Substitutions in a nanobody modelled against RsfS

The target was RsfS from Bacillota, a ribosomal silencing factor that keeps the two bacterial ribosomal subunits from joining.

Target sequence: MKETIDAQVKGILETLYDKKALNILAIPVGDKTVLADWFIVCSGRATPQVKALCDELEDKAAGFGLTLRRREGYAEARWIVLDYGDILVHIFHPEERQYYNMEHLWDTDNGTIRYSEQRDAELR

Starting nanobody sequence: QVQLVESGGGLVQAGGSLRLSCAVSGRTSGGLAVGWFRQAPGKEREFVAGILPGSGRTYVADSAKGRFTISRDNAKNSVYLQMDSLKPEDTALYYCAAINPLLFYLRGNEKVVDYWGQGTQVTVSS

The predicted pose of the binder on its target:
């Protein structure tokens, strides 16, 4: 059975959260570009965690019905991109991420899922 | 609201050098990746070189590797393409391009480009 894109996004978000990724966002971009439907953005605390997040997601991706087209940035682990076609996953080192104004470059007020905030609010 | 203004194109003999400049202005332009594409007669527009915001990491297409260098001067909000050892096959219309950094890894696809410059002609004679 093929997973829907919403279920695939949820699977990615949960994988990242369970692996302790920081500041997880899912940004619907299908109305802004023909190149993808979703950007998923997160951070690791340091380069080893950035790599570990990438490794964990790659291990789980087939279970969501995702096929990796391309991976970039793994060796330096300051900005890893995982291209699953309709979903692009960005895993940042925090120092690299601070240079980008995500809300201004993309309309994050419209349909963006601020997943870390949602899940953190569910905890005691 | 980003504007890109190229300069520095012209006629040069094979083996020569040329430096293209791209002045980048407009709101939020500092957060964009900047690249150069070129279009030779009868061919599709192709990626030549690009530079990321923040880290300043550079990428150069295989056809230009070792001969072209991209750099940025943040104080002047300008990006430069230094082209050395020019060949007749480098003859093309060269475009400065601004790219959302979240799409930059797809840089081989011109659809990633949010803003184009007007283009500047580079002609390399034998």
């Amino acid at each position: 059975m093929k997973e829907t894109i919403d279920a695939q996004v949820k699977g990615i978000l949960e994988t990242l959260y369970d692996k302790k990724a920081l500041n997880i966002l899912a940004i619907p971009v299908g109305d802004k570009t023909v190149l993808a439907d979703w950007f998923i953005v997160c951070s690791g605390r340091a380069t080893p965690q950035v790599k570990a997040l990438c490794d964990e997601l790659e291990d789980k991706a087939a279970g969501f019905g995702l096929t990796l087209r391309r991976r970039e940035g793994y060796a330096e682990a300051r900005w890893i991109v995982l291209d699953y076609g309709d979903i692009l996953v960005h895993i940042f080192h925090p120092e690299e991420r601070q240079y980008y104004n995500m809300e201004h470059l993309w309309d994050t007020d419209n349909g963006t899922i601020r997943y870390s905030e949602q899940r953190d609010a569910e905890l005691r | 609201q980003v504007q890109l203004v190229e300069s520095g194109g012209g006629l040069v003999q094979a083996g020569g050098s040329l430096r293209l400049s791209c002045a980048v202005s407009g709101r939020t332009s500092g957060g964009l990746a900047v690249g150069w594409f070129r279009q030779a007669p009868g061919k599709e527009r192709e990626f030549v070189a690009g530079i990321l915001p923040g880290s300043g990491r550079t990428y150069v297409a295989d056809s230009a590797k070792g001969r072209f260098t991209i750099s940025r001067d943040n104080a002047k909000n300008s990006v430069y393409l230094q082209m050395d050892s020019l060949k007749p096959e480098d003859t093309a219309l060269y475009y400065c391009a601004a790219i959302n950094p979240l799409l930059f890894y797809l840089r081989g696809n011109e659809k990633v480009v949010d803003y184009w410059g007007q283009g500047t002609q580079v002609t390399v004679s034998s």

Residues were numbered sequentially along each chain, not by an antibody scheme. The site centred on a largely hydrophobic face of the target's strands (F39, W79, V81, H90, F92), bordered by L35, W106, helical residues including Y100 and L105, and the charged R70, E72 and E76. The nanobody met it mainly through its CDR2 and CDR3 loops.

Nothing was measured in the laboratory: every structure was computed, and each effect was judged from the predicted interface. Each variant was made from the best design so far, the incumbent, and compared with it. All substitutions were in the binder.

P101F was predicted to be severely damaging. This CDR3 proline had rested against target L105, and the variant could not be placed reliably on the target. Phenylalanine is larger and frees a backbone that proline restrains, so crowding or a change in loop shape may have been responsible.

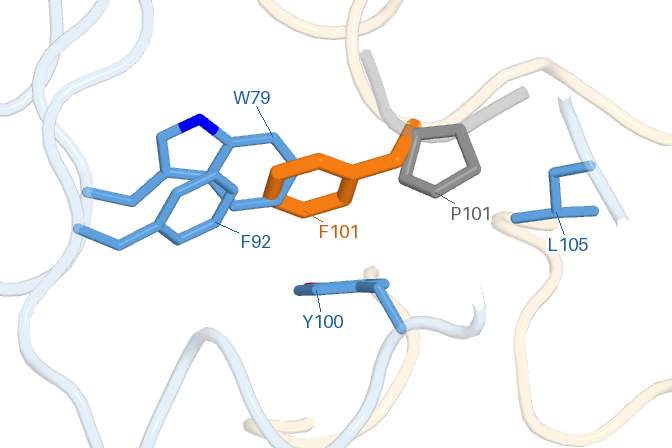
P101F, overlaid on the earlier pose near target W79, F92, Y100 and L105, with the old side chain gray, the new one orange and target residues blue. Each close-up shows one of several predicted models, with close polar atoms joined by dashes; the text counts only contacts that most of the models share.

V112F was predicted to diminish binding sharply. The CDR3 valine had packed against target L35, but no dependable complex emerged with phenylalanine. The ring retained hydrophobic character, which suggested a problem of size or shape.

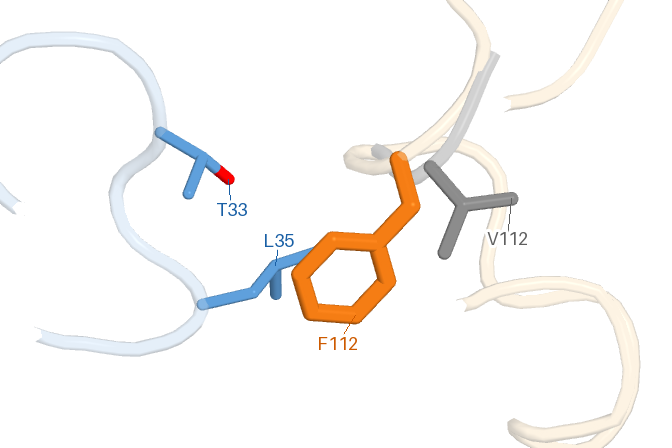
V112F, overlaid on the earlier pose near target T33 and L35.

With R107S, predicted affinity was lower. The CDR3 arginine had formed a salt bridge with target E72 while lying near the like-charged target R70. Serine left the binding mode uncertain, so the bridge was probably worth more than the repulsion cost.

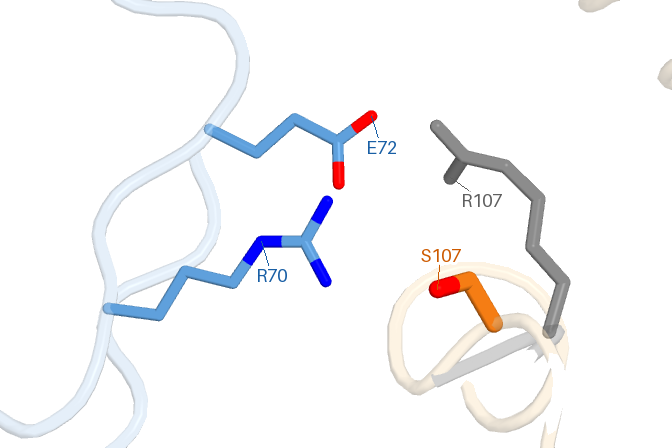
R107S, overlaid on the earlier pose near target R70 and E72.

S55F+P101N+Y105R was much less likely to bind, by the model. In CDR2, binder S55 had hydrogen-bonded to target E96. In CDR3, P101 had touched target L105, while Y105 had packed on target E72 and V81 and made a backbone hydrogen bond with target R70. The variant had no well-defined orientation, and the losses of a hydroxyl, a backbone restraint and an aromatic ring could not be weighed separately.

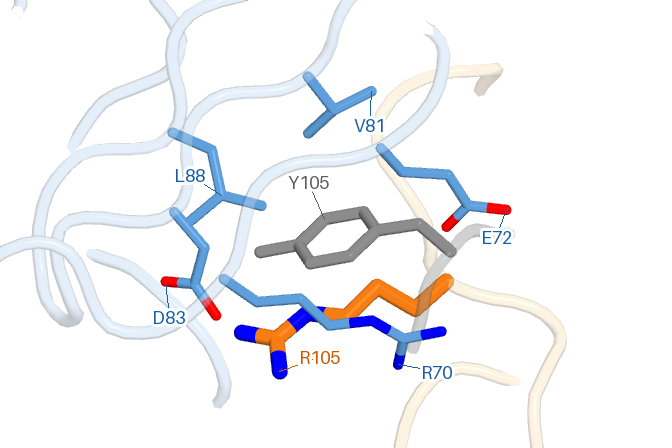
Y105R, overlaid on the earlier pose near target R70, E72, V81, D83 and L88.

K111Y was predicted to be strongly damaging. The CDR3 lysine had lain against target L35, and with tyrosine the model found no convincing arrangement. A rigid ring may have fitted this spot less readily than a flexible chain.

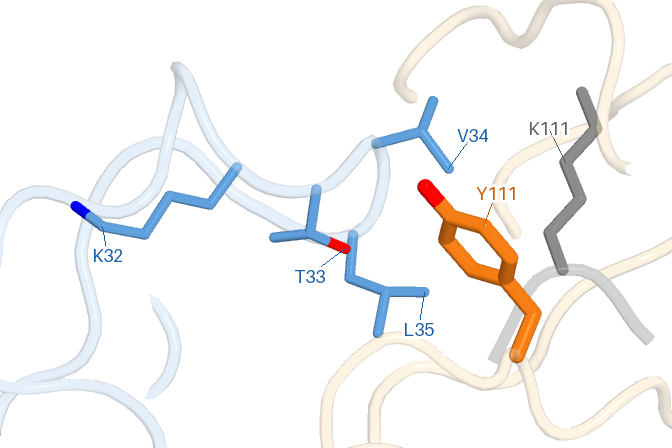
K111Y with target K32, T33, V34 and L35.

For P53W+P101W+L102V, predicted affinity was far lower. Binder P53, in CDR2, had packed on target Y100 and hydrogen-bonded to it through the backbone. In CDR3, P101 had met target L105, and L102 had nestled among target F39, H90, F92, M102 and W106. No trustworthy pose remained. Exchanging both prolines for tryptophan and shortening the leucine could each have disturbed the fit.

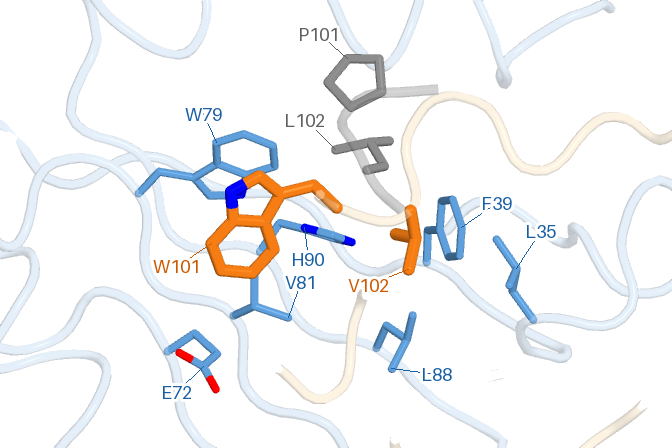
L102V and P101W with target residues including F39, W79, V81 and H90.

G54N was predicted to diminish binding greatly. This CDR2 glycine had only grazed target Y99, and the variant's position was unresolved. So faint a contact did not explain the result, although the asparagine may have been awkward to accommodate.

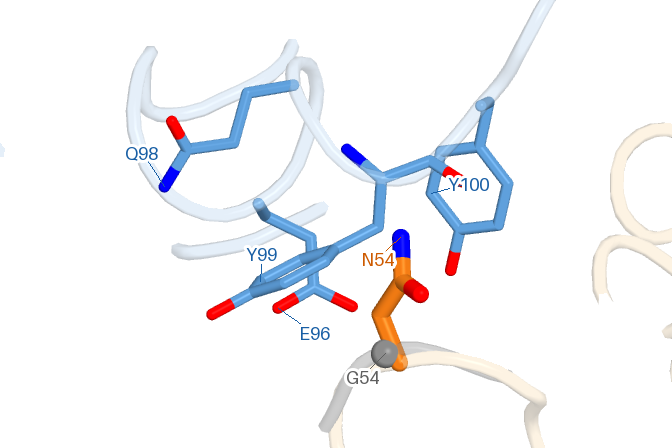
G54N, overlaid on the earlier pose near target E96, Q98, Y99 and Y100.

N100V made the nanobody less likely to bind, by the model. The CDR3 asparagine had both packed on and hydrogen-bonded to target W106. Valine has no polar side-chain group, which may explain why the complex could no longer be modelled with confidence.

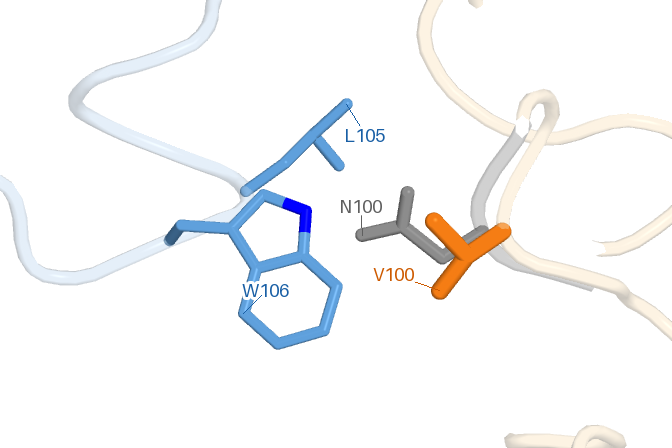
N100V, overlaid on the earlier pose near target L105 and W106.

T28D+N100T+L102R was predicted to be damaging. Binder T28, in CDR1, had brushed target L105, N100 had engaged target W106, and L102 had occupied the hydrophobic pocket. The variant was not placed reliably. A charged arginine in that pocket was a plausible cause, but the other substitutions could also have contributed.

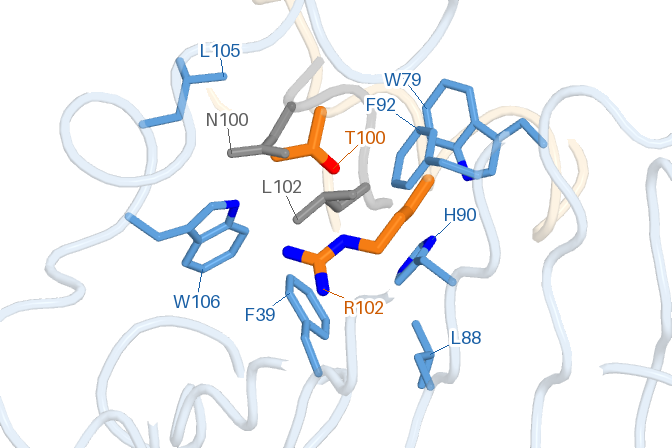
L102R and N100T, overlaid on the earlier pose near target residues including F39, H90, F92 and W106.

L102S gave a lower predicted affinity. Besides its backbone hydrogen bond to target H90, the leucine had supplied nonpolar packing against target F39, H90, F92, M102 and W106. Small, polar serine presumably could not replace that packing, and no clear binding mode was found.

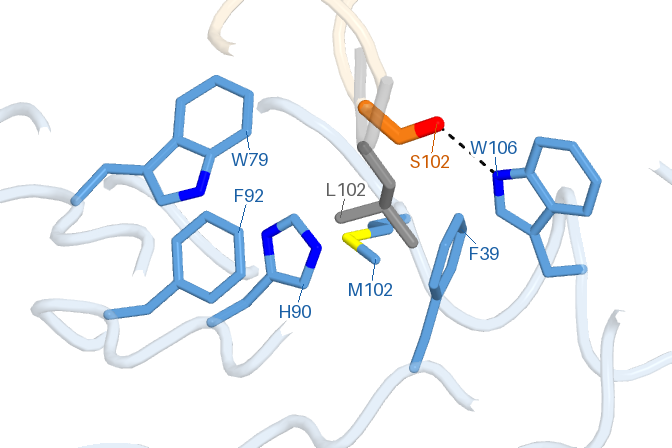
L102S with target F39, W79, H90, F92, M102 and W106.

L102G was predicted to be severely damaging. Glycine removed the pocket-filling side chain altogether and added flexibility to CDR3, again leaving the pose uncertain. Together with the serine variant, this suggested that the pocket needed hydrophobic bulk. The starting design was still the incumbent.

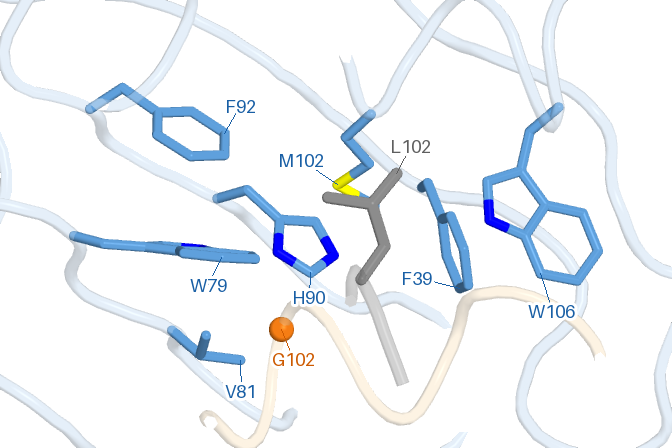
L102G with target residues including F39, H90, F92, M102 and W106.

K111E was predicted to boost binding, and the variant became the incumbent. Glutamate packed against target L35 as lysine had. Elsewhere, binder Y105 gained packing on target R70, while binder R57 came near the like-charged target R78. The local contacts did not explain the gain. Unlike tyrosine, glutamate kept a flexible chain, and its negative charge may have acted indirectly on the arrangement of CDR3.

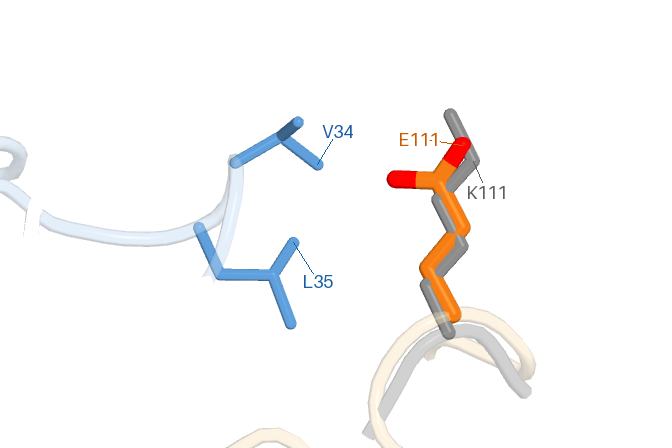
K111E with target V34 and L35.

With Y105R, the nanobody was much less likely to bind, by the model. In the incumbent, this CDR3 tyrosine had lain across target R70, E72, V81 and D83, whereas the variant had no dependable pose. Although arginine might have paired with the acidic residues, it gave up the flat ring and brought positive charge near target R70, either of which could have been costly.

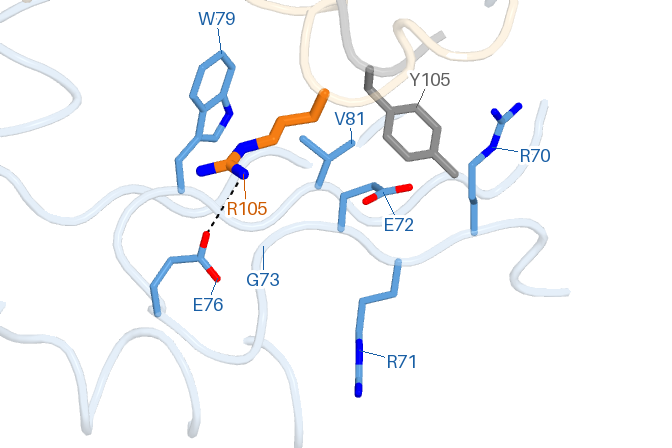
Y105R with target residues including R70, E72, E76, W79 and V81.

L106F was predicted to be advantageous and was carried forward with K111E. The CDR3 leucine had packed on target L35 alone, while phenylalanine also reached target F39 and L88. Binder Y105 gained contact with target L88, binder L103 lost contact with target L35, and binder R57 no longer sat close to target R78. The larger ring probably covered this hydrophobic patch more completely.

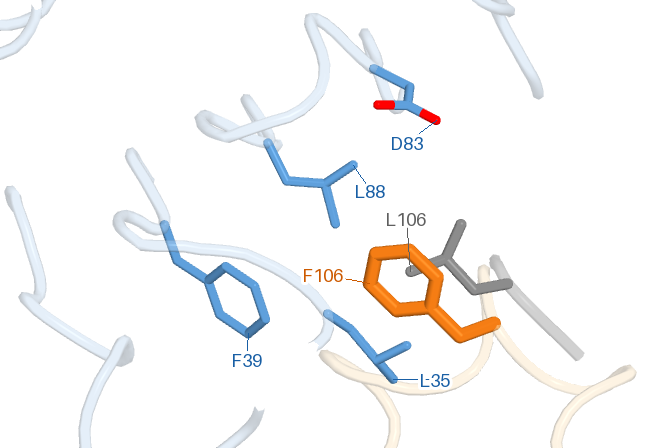
L106F with target L35, F39, D83 and L88.

N100A+L103R+Y105H, all in CDR3, was predicted to diminish binding sharply. In the incumbent, binder N100 had hydrogen-bonded to the backbone of target L105, and L103 had packed on target F39. Binder Y105 had hydrogen-bonded to target R70 and D83 while packing on them and on target E72, V81 and L88. The model could not settle on a complex. A lost amide, a charge on a hydrophobic surface and a smaller ring were all possible causes.

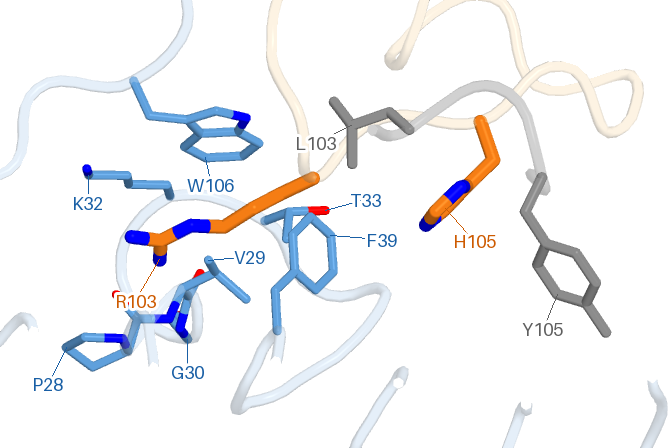
Y105H and L103R, overlaid on the earlier pose near target residues including K32, T33, F39 and W106.

With F106Y, predicted affinity was higher, and tyrosine replaced phenylalanine in the incumbent. The new ring packed on the same target residues, L35, F39 and L88. No hydrogen bond appeared for the added hydroxyl, so the contacts left the improvement unexplained.

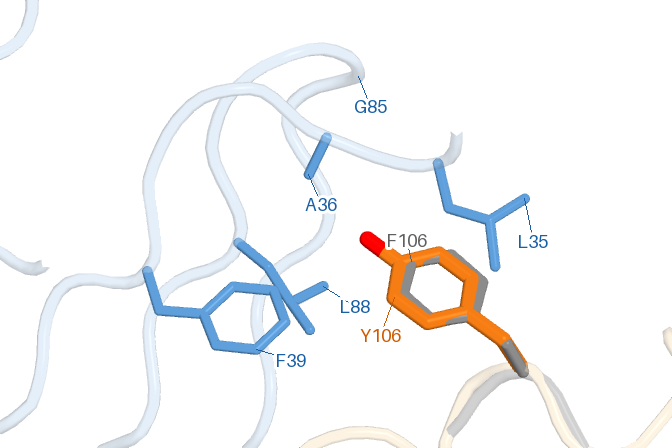
F106Y with target L35, A36, F39, G85 and L88.

G30W+G54S+S55Y was more likely to bind, by the model, and became the incumbent. In CDR1, binder G30 had made no stable contact, whereas tryptophan packed on target H104. In CDR2, G54 had only skimmed target Y99, but serine packed on target Y99 and Y100 and hydrogen-bonded to target E96 and Y100. Binder Y55 packed on target R78 and E96 in place of the backbone hydrogen bond that S55 had made with E96. Binder L102 also gained contact with target L105. The rings added surface, and serine may have fitted where the larger asparagine had not, but no substitution could be credited individually.

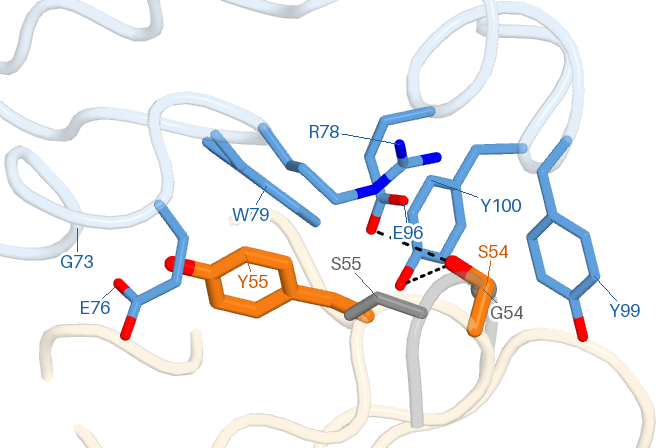
S55Y and G54S with target residues including R78, E96, Y99 and Y100.

The best design overall was therefore G30W+G54S+S55Y+L106Y+K111E. It had a confidently modelled interface and a far higher predicted affinity than the starting nanobody.

Final nanobody sequence: QVQLVESGGGLVQAGGSLRLSCAVSGRTSWGLAVGWFRQAPGKEREFVAGILPSYGRTYVADSAKGRFTISRDNAKNSVYLQMDSLKPEDTALYYCAAINPLLFYYRGNEEVVDYWGQGTQVTVSS

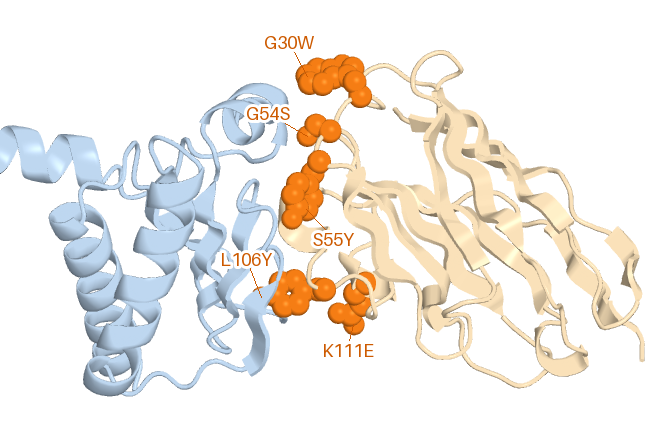
The whole final complex, with the target pale blue, the binder pale orange and the side chains that differ from the start as orange spheres.

The predictions favored a hydrophobic CDR3 core on this target. Binder L102 filled the pocket, finally lined by target F39, W79, H90, M102, L105 and W106, with binder P101 and L103 packing alongside. Binder position 105 suited tyrosine, which spanned target R70, E72, V81, D83 and L88 and hydrogen-bonded to D83. Position 106 suited an aromatic ring over target L35, F39 and L88, with tyrosine preferred.

Around that core, the predictions favored keeping binder N100 for hydrogen bonding and binder R107 for its salt bridge to target E72. Glutamate was preferred at binder position 111, although it was not among the final interface contacts. In the other loops, binder W30, S54 and Y55 were favored as a set, pairing aromatic packing with a small hydrogen-bonding side chain along the target's helical edge. Binder L52, P53 and R57 retained their contacts with target W79, Y100 and E76, respectively, but were never tested singly.

The substitutions to avoid, by the model, were those that emptied the pocket at binder position 102, put phenylalanine at 101 or 112 or tyrosine at 111, or introduced asparagine at 54, valine at 100, arginine at 105 or serine at 107. Added aromatic bulk was favored only at particular positions, where it could apparently lie on available target surface.